The target is a UspA domain-containing protein from Halobacteria.

Target sequence: MVEHVLVPFDGSPLSENALEFACEVFGSQTITVLYVVDSHTDETAASGWGDHPSEWEDWLEDRRDHAEDLFSSARTIADDHDVSLQTGVAVGRVAEMILEAAAEYGADHIVVGTHGRSHLQEFVLGSVPESLVRQSEIPVTTVR

Starting minibinder sequence: MFKYKNKNIIFKLKEKKGKLSLIMLFKDKDDGDGDVDMDDFKIAMKLFFKLKKKLKKEKKKKQ

In silico complex, binder last:
């Protein structure tokens, strides 16, 4: 029985479709929206933050504002379905953090957006959904 | 490995193979000792990157 669904969410149309699907199908269950800050994209900035303290504060504020916007958007989607959301944040490698957060939160199902990349592989999963399908110990639903 | 947990907030900061990761969950407020606040997100990010910088410096010293 699905009791707690984790929905990775980055505000893209595919992640919005995934959340809408989760709300439609699992709306009576606990749904947690997860925002992952990819720590690899910020590694060069982290090493330089000591030299640029005002840019560090601006970046932190930008990330907070971005997370707030994402969760606001997610709540708007969920409100249309009369669903309340929990929200989570993780920092690290995206696919790894989704799996760790699922375990830490007690999620028993993952709903994630997918998309086609090339004309030779029209339904090729993005790297994150592909990793989840391969490595997850709990069910994963990919949504187009 | 550092963990903080109460009924409304999960905060877990851990290091594995030189990689640092942070997990937070903001649950519904049950008793008022925890709250969903994006300022907590900013504080957690500050801590994460300060520790990441410190761990990077310690690796260089051990080489």
């Amino acid at each position: 029985m699905v009791e707690h669904v984790l929905v990775p969410f980055d505000g893209s149309p595919l992640s919005e479709n995934a959340l809408e699907f989760a709300c439609e199908v699992f709306g009576s269950q606990t749904i947690t929206v997860l925002y992952v800050v990819d720590s690899h994209t910020d590694e060069t900035a982290a090493s330089g933050w000591g030299d640029h303290p005002s840019e560090w504060e601006d970046w932190l504020e930008d990330r907070r504002d971005h997370a707030e916007d994402l969760f606001s958007s997610a709540r708007t989607i969920a409100d249309d379905h009369d669903v309340s959301l929990q929200t989570g944040v993780a920092v690290g490698r995206v696919a790894e953090m989704i799996l760790e957060a699922a375990a830490e939160y007690g999620a028993d199902h993952i709903v994630v957006g997918t998309h086609g990349r090339s004309h030779l592989q029209e339904f090729v999963l993005g790297s994150v959904p592909e990793s989840l399908v391969r490595q997850s110990e709990i069910p994963v639903t990919t949504v187009r | 490995m550092f963990k903080y947990k109460n009924k409304n907030i999960i905060f877990k900061l851990k290091e594995k193979k030189g990689k640092l990761s942070l997990i937070m969950l903001f649950k519904d407020k049950d008793d008022g000792d925890g709250d969903v606040d994006m300022d907590d997100f900013k504080i957690a990010m500050k801590l994460f990157f300060k520790l990441k910088k410190k761990l990077k410096k310690e690796k260089k010293k051990k080489q």

All structures here are computed models, and the binding outcomes are predictions rather than measurements.

## Design 1

Binder lysine 14 forms a salt bridge with target Glu100, and phenylalanine 48 rests on target Val91. After lysine 14 to arginine and phenylalanine 48 to asparagine, how does binding compare with the starting template?

It is predicted to be worse. No reliable pose emerges, but losing a hydrophobic partner for Val91 is a plausible cause.

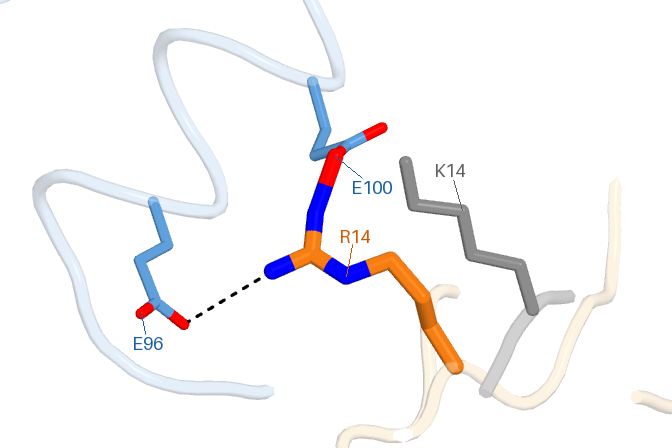
Lysine 14 to arginine, with the old side chain gray, the new one orange, and target Glu96 and Glu100 blue. The close-ups each come from a single predicted structure, whose polar contacts are dashed; the text goes by what most predictions agree on, which may be fewer bonds.

## Design 2

On the binder's helix, methionine 45 touches target Val37, Trp59 and Leu60. Does methionine 45 to leucine gain or lose affinity?

Neither, by prediction, so the template stays. Leucine meets target Leu60 and Arg63, apparently an adequate hydrophobic substitute.

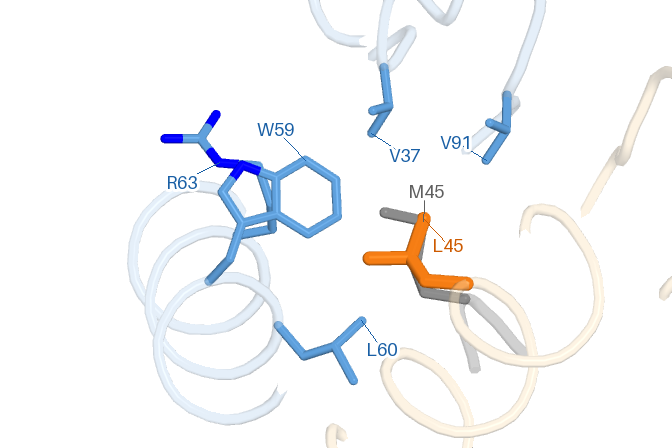
Methionine 45 to leucine, with target Val37, Trp59, Leu60 and Arg63.

## Design 3

On the binder's third strand, leucine 22 and phenylalanine 26 make backbone hydrogen bonds to target Val91 and Thr87, while leucine 25 touches target Tyr105. Is binding tighter or looser after leucine 22 to phenylalanine, leucine 25 to glutamate and phenylalanine 26 to tryptophan?

Looser, in the prediction, with no dependable pose. Added bulk or charge may disrupt the strand pairing.

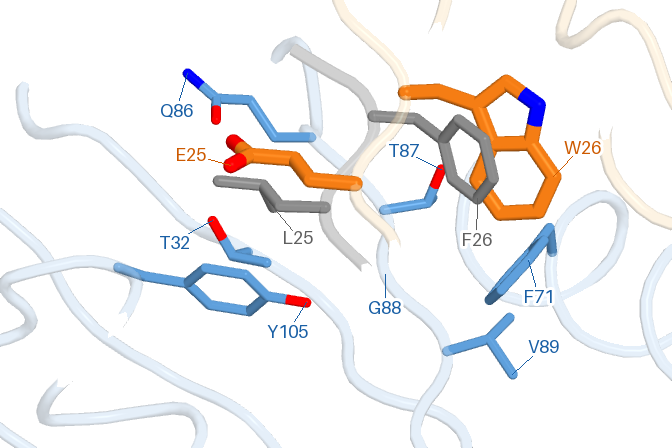
Phenylalanine 26 to tryptophan and leucine 25 to glutamate, with target Thr87, Val89 and Tyr105.

## Design 4

Binder lysine 19 sits near target Arg93, another positive charge. What is the outcome of lysine 19 to tyrosine?

Predicted binding is essentially unchanged, and the template stays. Tyrosine lies against Arg93, but removing the repulsion seems insufficient by itself.

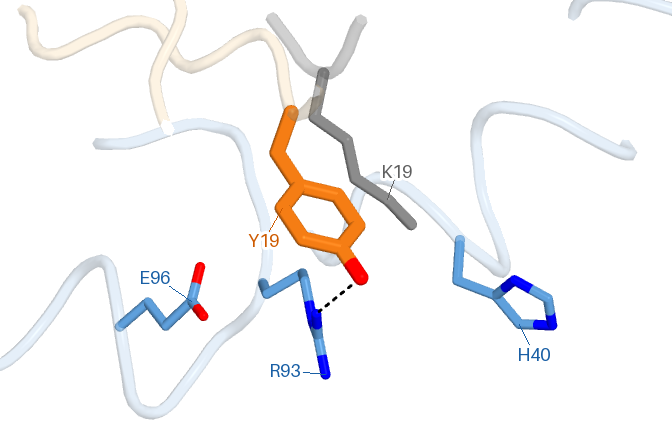
Lysine 19 to tyrosine, with target His40, Arg93 and Glu96.

## Design 5

Binder lysine 5 has no steady partner, lysine 14 pairs with target Glu100, and lysine 46 meets target Trp56, Glu57 and Leu60. What is expected from lysine 5 to alanine, lysine 14 to arginine and lysine 46 to isoleucine?

No real effect is expected, and none is kept. Arginine preserves its salt bridge, while isoleucine retains only Leu60, suggesting that lysine 46's other contacts are dispensable.

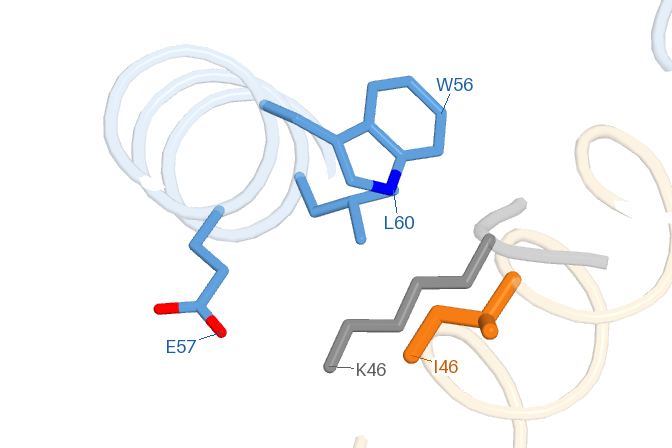
Lysine 46 to isoleucine, with target Trp56, Glu57 and Leu60.

## Design 6

Binder leucine 22 and phenylalanine 48 touch target Val91, and lysine 52 grazes target Ser39. How does binding compare after leucine 22 to methionine, phenylalanine 48 to tyrosine and lysine 52 to alanine?

It is predicted to be comparable, leaving the template in place. Alanine has no steady contact, while methionine and tyrosine still cover Val91, probably preserving the hydrophobic fit.

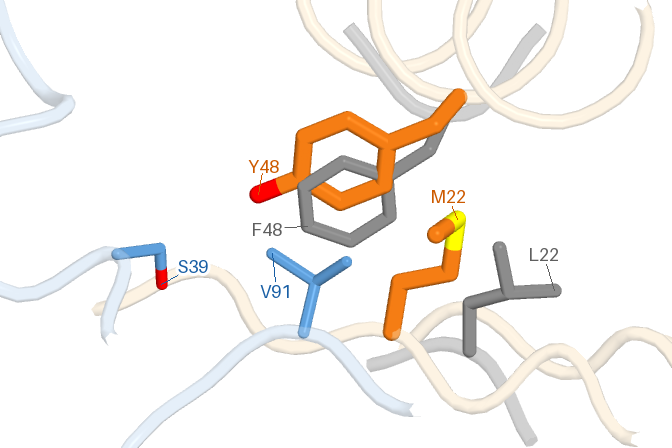
Leucine 22 to methionine and phenylalanine 48 to tyrosine, with target Ser39 and Val91.

## Design 7

Binder lysine 14 pairs with target Glu100, lysine 42 with target Glu57 and Glu61, and lysine 52 brushes target Ser39. Does changing all three to arginine gain or lose affinity?

Neither is predicted, so the template stands. Binder Arg14 keeps its salt bridge, Arg42 loses both, and Arg52 skims target Ala46. The bridges from position 42 may contribute little.

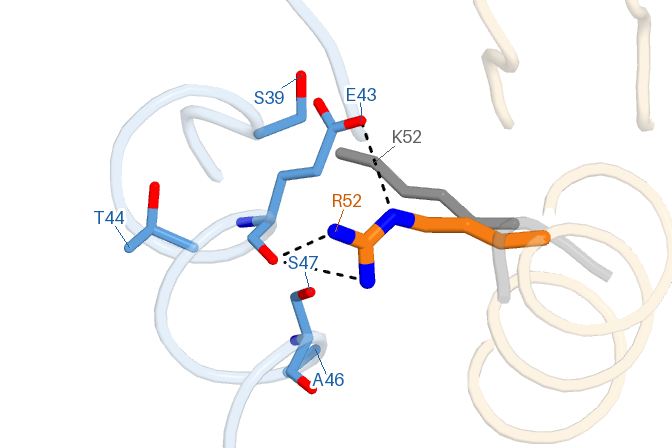
Lysine 52 to arginine, with target Ser39 and Ala46.

## Design 8

On the binder's helix, methionine 38 lies against target Arg64 and Glu68. Tighter or looser after methionine 38 to serine?

Tighter, by prediction, and this becomes the template. Serine still touches Arg64, while binder Val36 now reaches Arg64 and Glu68, and binder Phe26 reaches target Gly88. The gain may come from these neighbors settling differently.

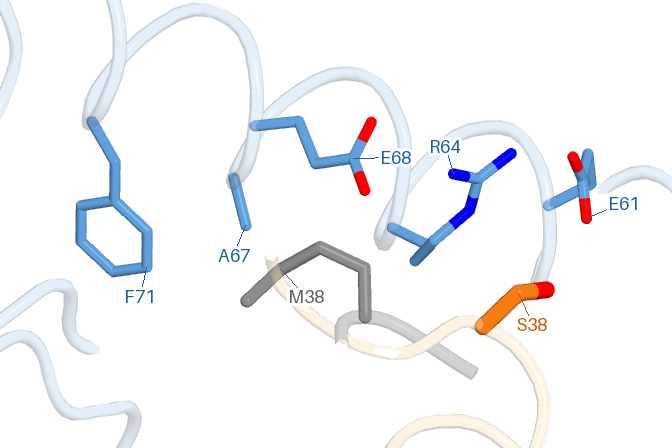
Methionine 38 to serine, with target Arg64 and Glu68.

## Design 9

Binder phenylalanine 26 rests on target Phe71, Gly88 and Val89, and phenylalanine 41 on target Arg63, Arg64 and Val89. What is the outcome of phenylalanine 26 to glutamine and phenylalanine 41 to valine?

Predicted binding is impaired, and the pose is uncertain. Removing both rings probably strips hydrophobic cover from Val89.

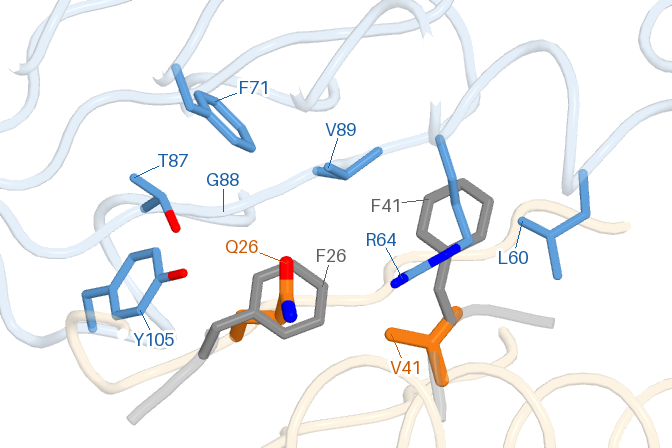
Phenylalanine 26 to glutamine and phenylalanine 41 to valine, with target Arg64, Phe71 and Val89.

## Design 10

Binder isoleucine 23 touches target Glu100, Ala101, Glu104 and Tyr105; phenylalanine 26 covers target Val89; lysine 52 meets target Glu43. What is expected from isoleucine 23 to methionine, phenylalanine 26 to tyrosine and lysine 52 to leucine?

They are expected to diminish binding. Without a trustworthy pose the cause is unclear, though the strand may need closely matched shapes.

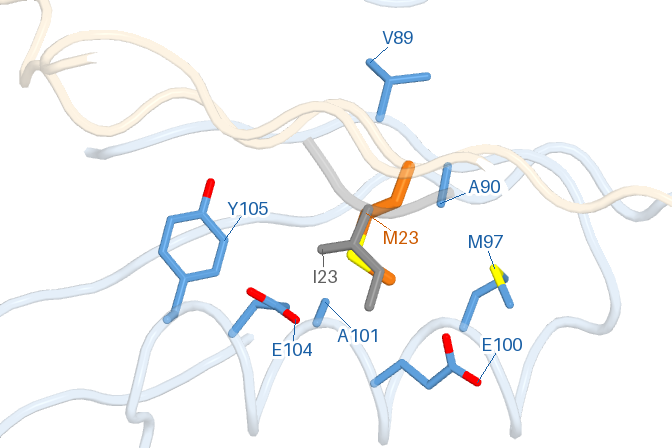
Isoleucine 23 to methionine, with target Glu100, Ala101, Glu104 and Tyr105.

## Design 11

Binder phenylalanine 41 contacts target Arg63, Arg64 and Val89, and phenylalanine 49 contacts target Ala46, Trp56 and Trp59. How does binding compare after changing both to leucine?

It is predicted to be worse, with no convincing pose. Leucine is hydrophobic too, so ring size or shape likely matters at one or both sites.

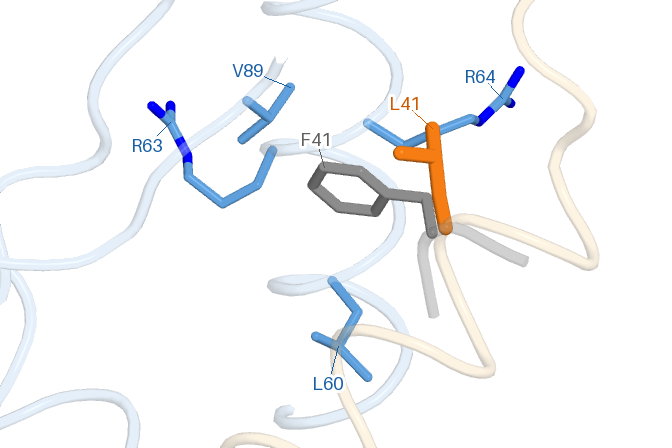
Phenylalanine 41 to leucine, overlaid on the earlier pose, with target Arg63, Arg64 and Val89.

## Design 12

Binder lysine 14 pairs with target Glu100, aspartate 40 has no steady partner, and lysine 42 bridges target Glu57 and Glu61. Do lysine 14 to arginine, aspartate 40 to isoleucine and lysine 42 to tyrosine gain or lose affinity?

They gain predicted affinity, and all enter the template. Arginine keeps its bridge, isoleucine makes no steady contact, and tyrosine lies across target Leu60, Glu61 and Arg64. Its ring may suit their nonpolar stretches, though its contribution is not isolated.

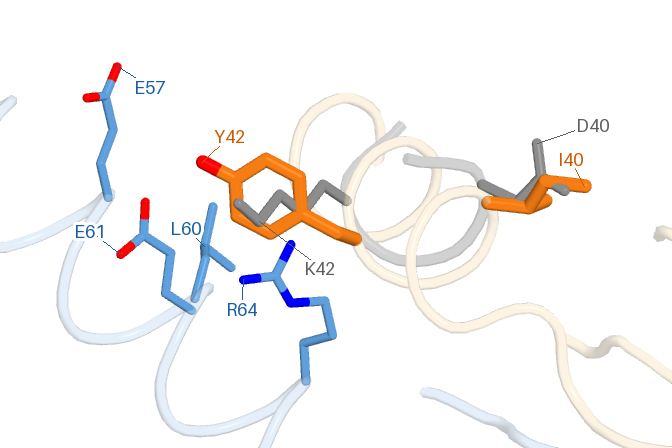
Lysine 42 to tyrosine and aspartate 40 to isoleucine, with target Leu60, Glu61 and Arg64.

## Design 13

Binder lysine 19 faces target Arg93, and methionine 24 meets target Val89 and hydrogen-bonds through its backbone to target Tyr105. Tighter or looser after lysine 19 to glutamate and methionine 24 to isoleucine?

Tighter, as modeled, and both are carried forward. Isoleucine preserves those contacts, while glutamate forms a salt bridge with Arg93. Turning repulsion into attraction plausibly helps, as may isoleucine's preference for strands.

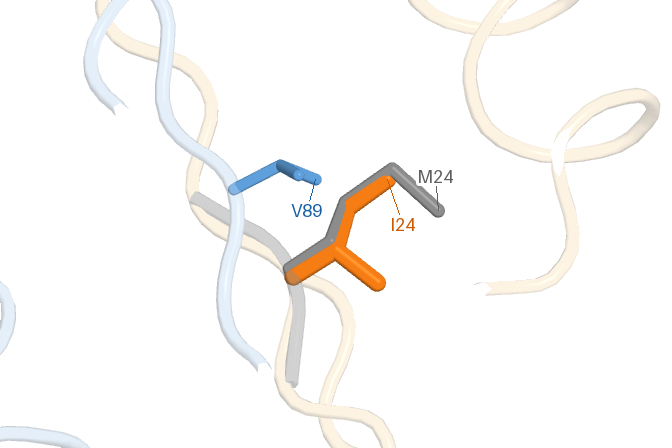
Methionine 24 to isoleucine, with target Val89.

## Design 14

Binder serine 21 touches target Met97, while lysine 50 has no steady contact. What is the outcome of serine 21 to threonine and lysine 50 to isoleucine?

Predicted binding is impaired. Threonine keeps Met97 and isoleucine reaches target Trp56, but binder Ile24 loses its packing against target Val89. The strand may shift, though the contacts give no clear explanation.

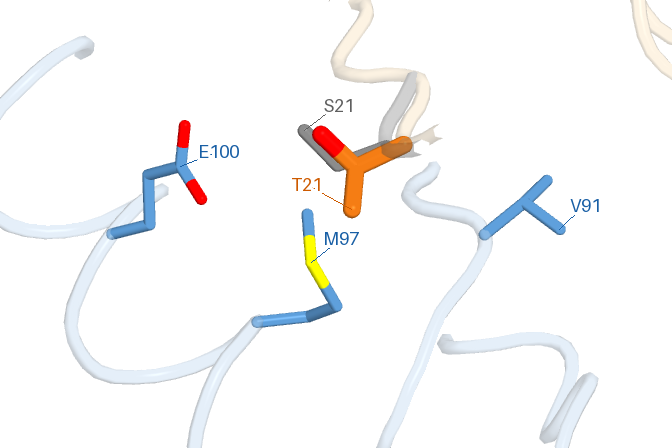
Serine 21 to threonine, with target Val91, Met97 and Glu100.

## Design 15

Binder lysine 16 and glycine 32 lack steady contacts, serine 38 meets target Arg64 and Glu68, and lysine 52 grazes target Ser39. What is expected from lysine 16 to arginine, glycine 32 to isoleucine, serine 38 to methionine and lysine 52 to arginine?

They are expected to enhance binding, and all join the template. The first two still lack partners. Methionine adds target Ala67 and Phe71, and binder Arg52 hydrogen-bonds to the backbone of target Ser39 and Ala45. Either could help, but designs 7 and 8 suggest that any benefit depends on the surrounding sequence.

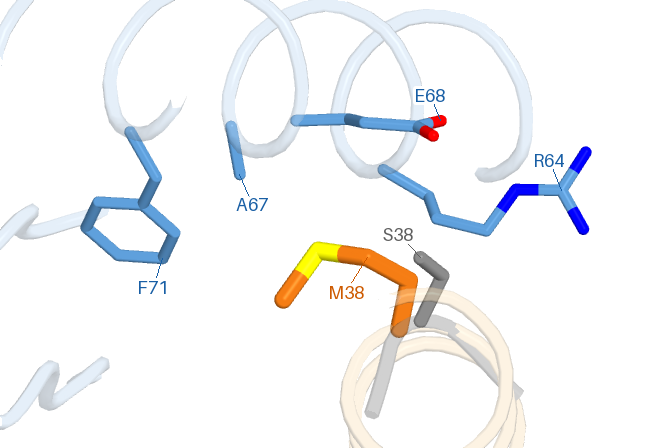
Serine 38 to methionine, with target Arg64, Ala67, Glu68 and Phe71.

## Design 16

Binder leucine 22 pairs with target Val91, phenylalanine 48 touches target Ser39 and Val91, and lysine 53 brushes target Gly50. How does binding compare after leucine 22 to glutamate, phenylalanine 48 to tyrosine and lysine 53 to phenylalanine?

It is predicted to be far worse. Tyrosine keeps both partners and the new phenylalanine meets target Trp49 and Gly50, but glutamate loses the backbone bond and packing with Val91. Since design 6 tolerates the tyrosine, charge at hydrophobic position 22 is the likeliest cause.

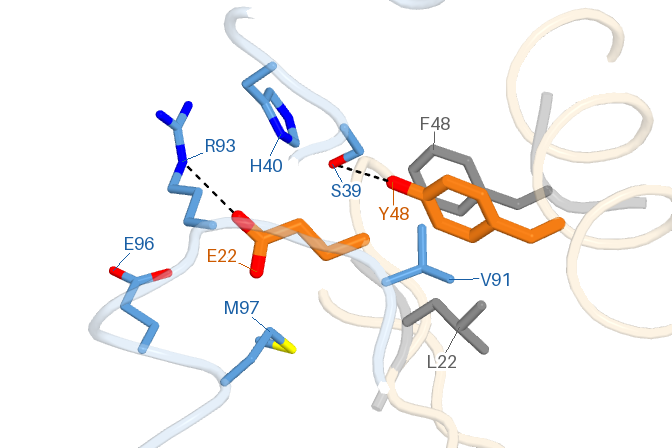
Leucine 22 to glutamate and phenylalanine 48 to tyrosine, with the old binder overlaid on the new pose near target Ser39, Val91 and Met97.

## Design 17

Binder leucine 25 touches target Thr32 and Tyr105, and phenylalanine 49 nestles among target Ala45, Trp56, Trp59, Leu60 and Val91. Do leucine 25 to aspartate and phenylalanine 49 to tyrosine gain or lose affinity?

They lose a great deal of predicted affinity. Aspartate retains only Tyr105, and tyrosine trades Leu60 for target Ser39. Burying a charge or a hydroxyl at these sites is probably costly.

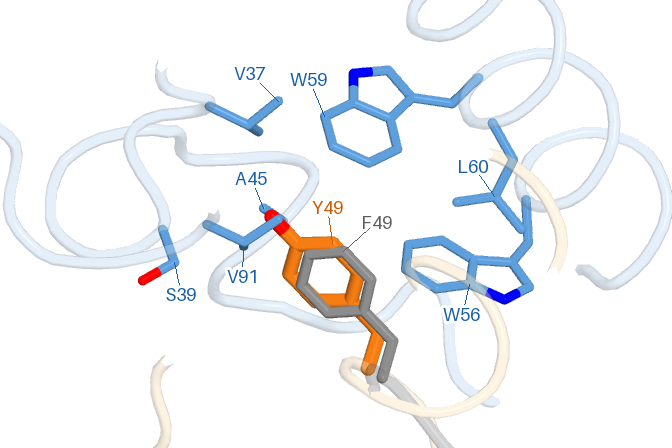
Phenylalanine 49 to tyrosine, with target Ser39, Trp56, Trp59 and Leu60.

## What the predictions favor

Design 15 is the best overall, with far better predicted binding than the start.

Its sequence: MFKYKNKNIIFKLRERKGELSLIILFKDKDDIDGDVDMDIFYIAMKLFFKLRKKLKKEKKKKQ

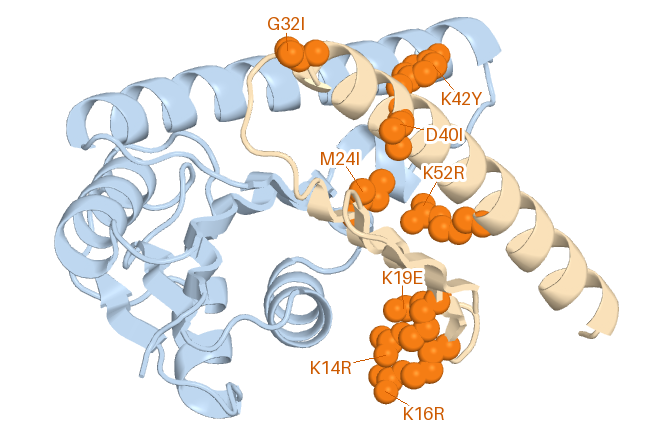
The final complex, with the target pale blue, the binder pale orange, and side chains that differ from the start as orange spheres.

The predictions favor a binder strand whose backbone pairs with target Thr87, Val89 and Val91, and which carries hydrophobic Leu22, Ile23, Ile24, Leu25 and Phe26. On the binder's helix, they favor phenylalanine at 41 and 49, an aromatic ring at 48, and methionine or leucine at 45. Position 38 appears to depend on context.

Around this core, the favored combinations put binder Glu19 opposite target Arg93, a positive residue at 14 opposite target Glu100, binder Tyr42 against the target's helix, and binder Arg52 within reach of its backbone. The predictions discourage acidic residues at binder positions 22 and 25, and smaller or more polar replacements at 26, 41 and 49, although these warnings all come from mutations made in combination.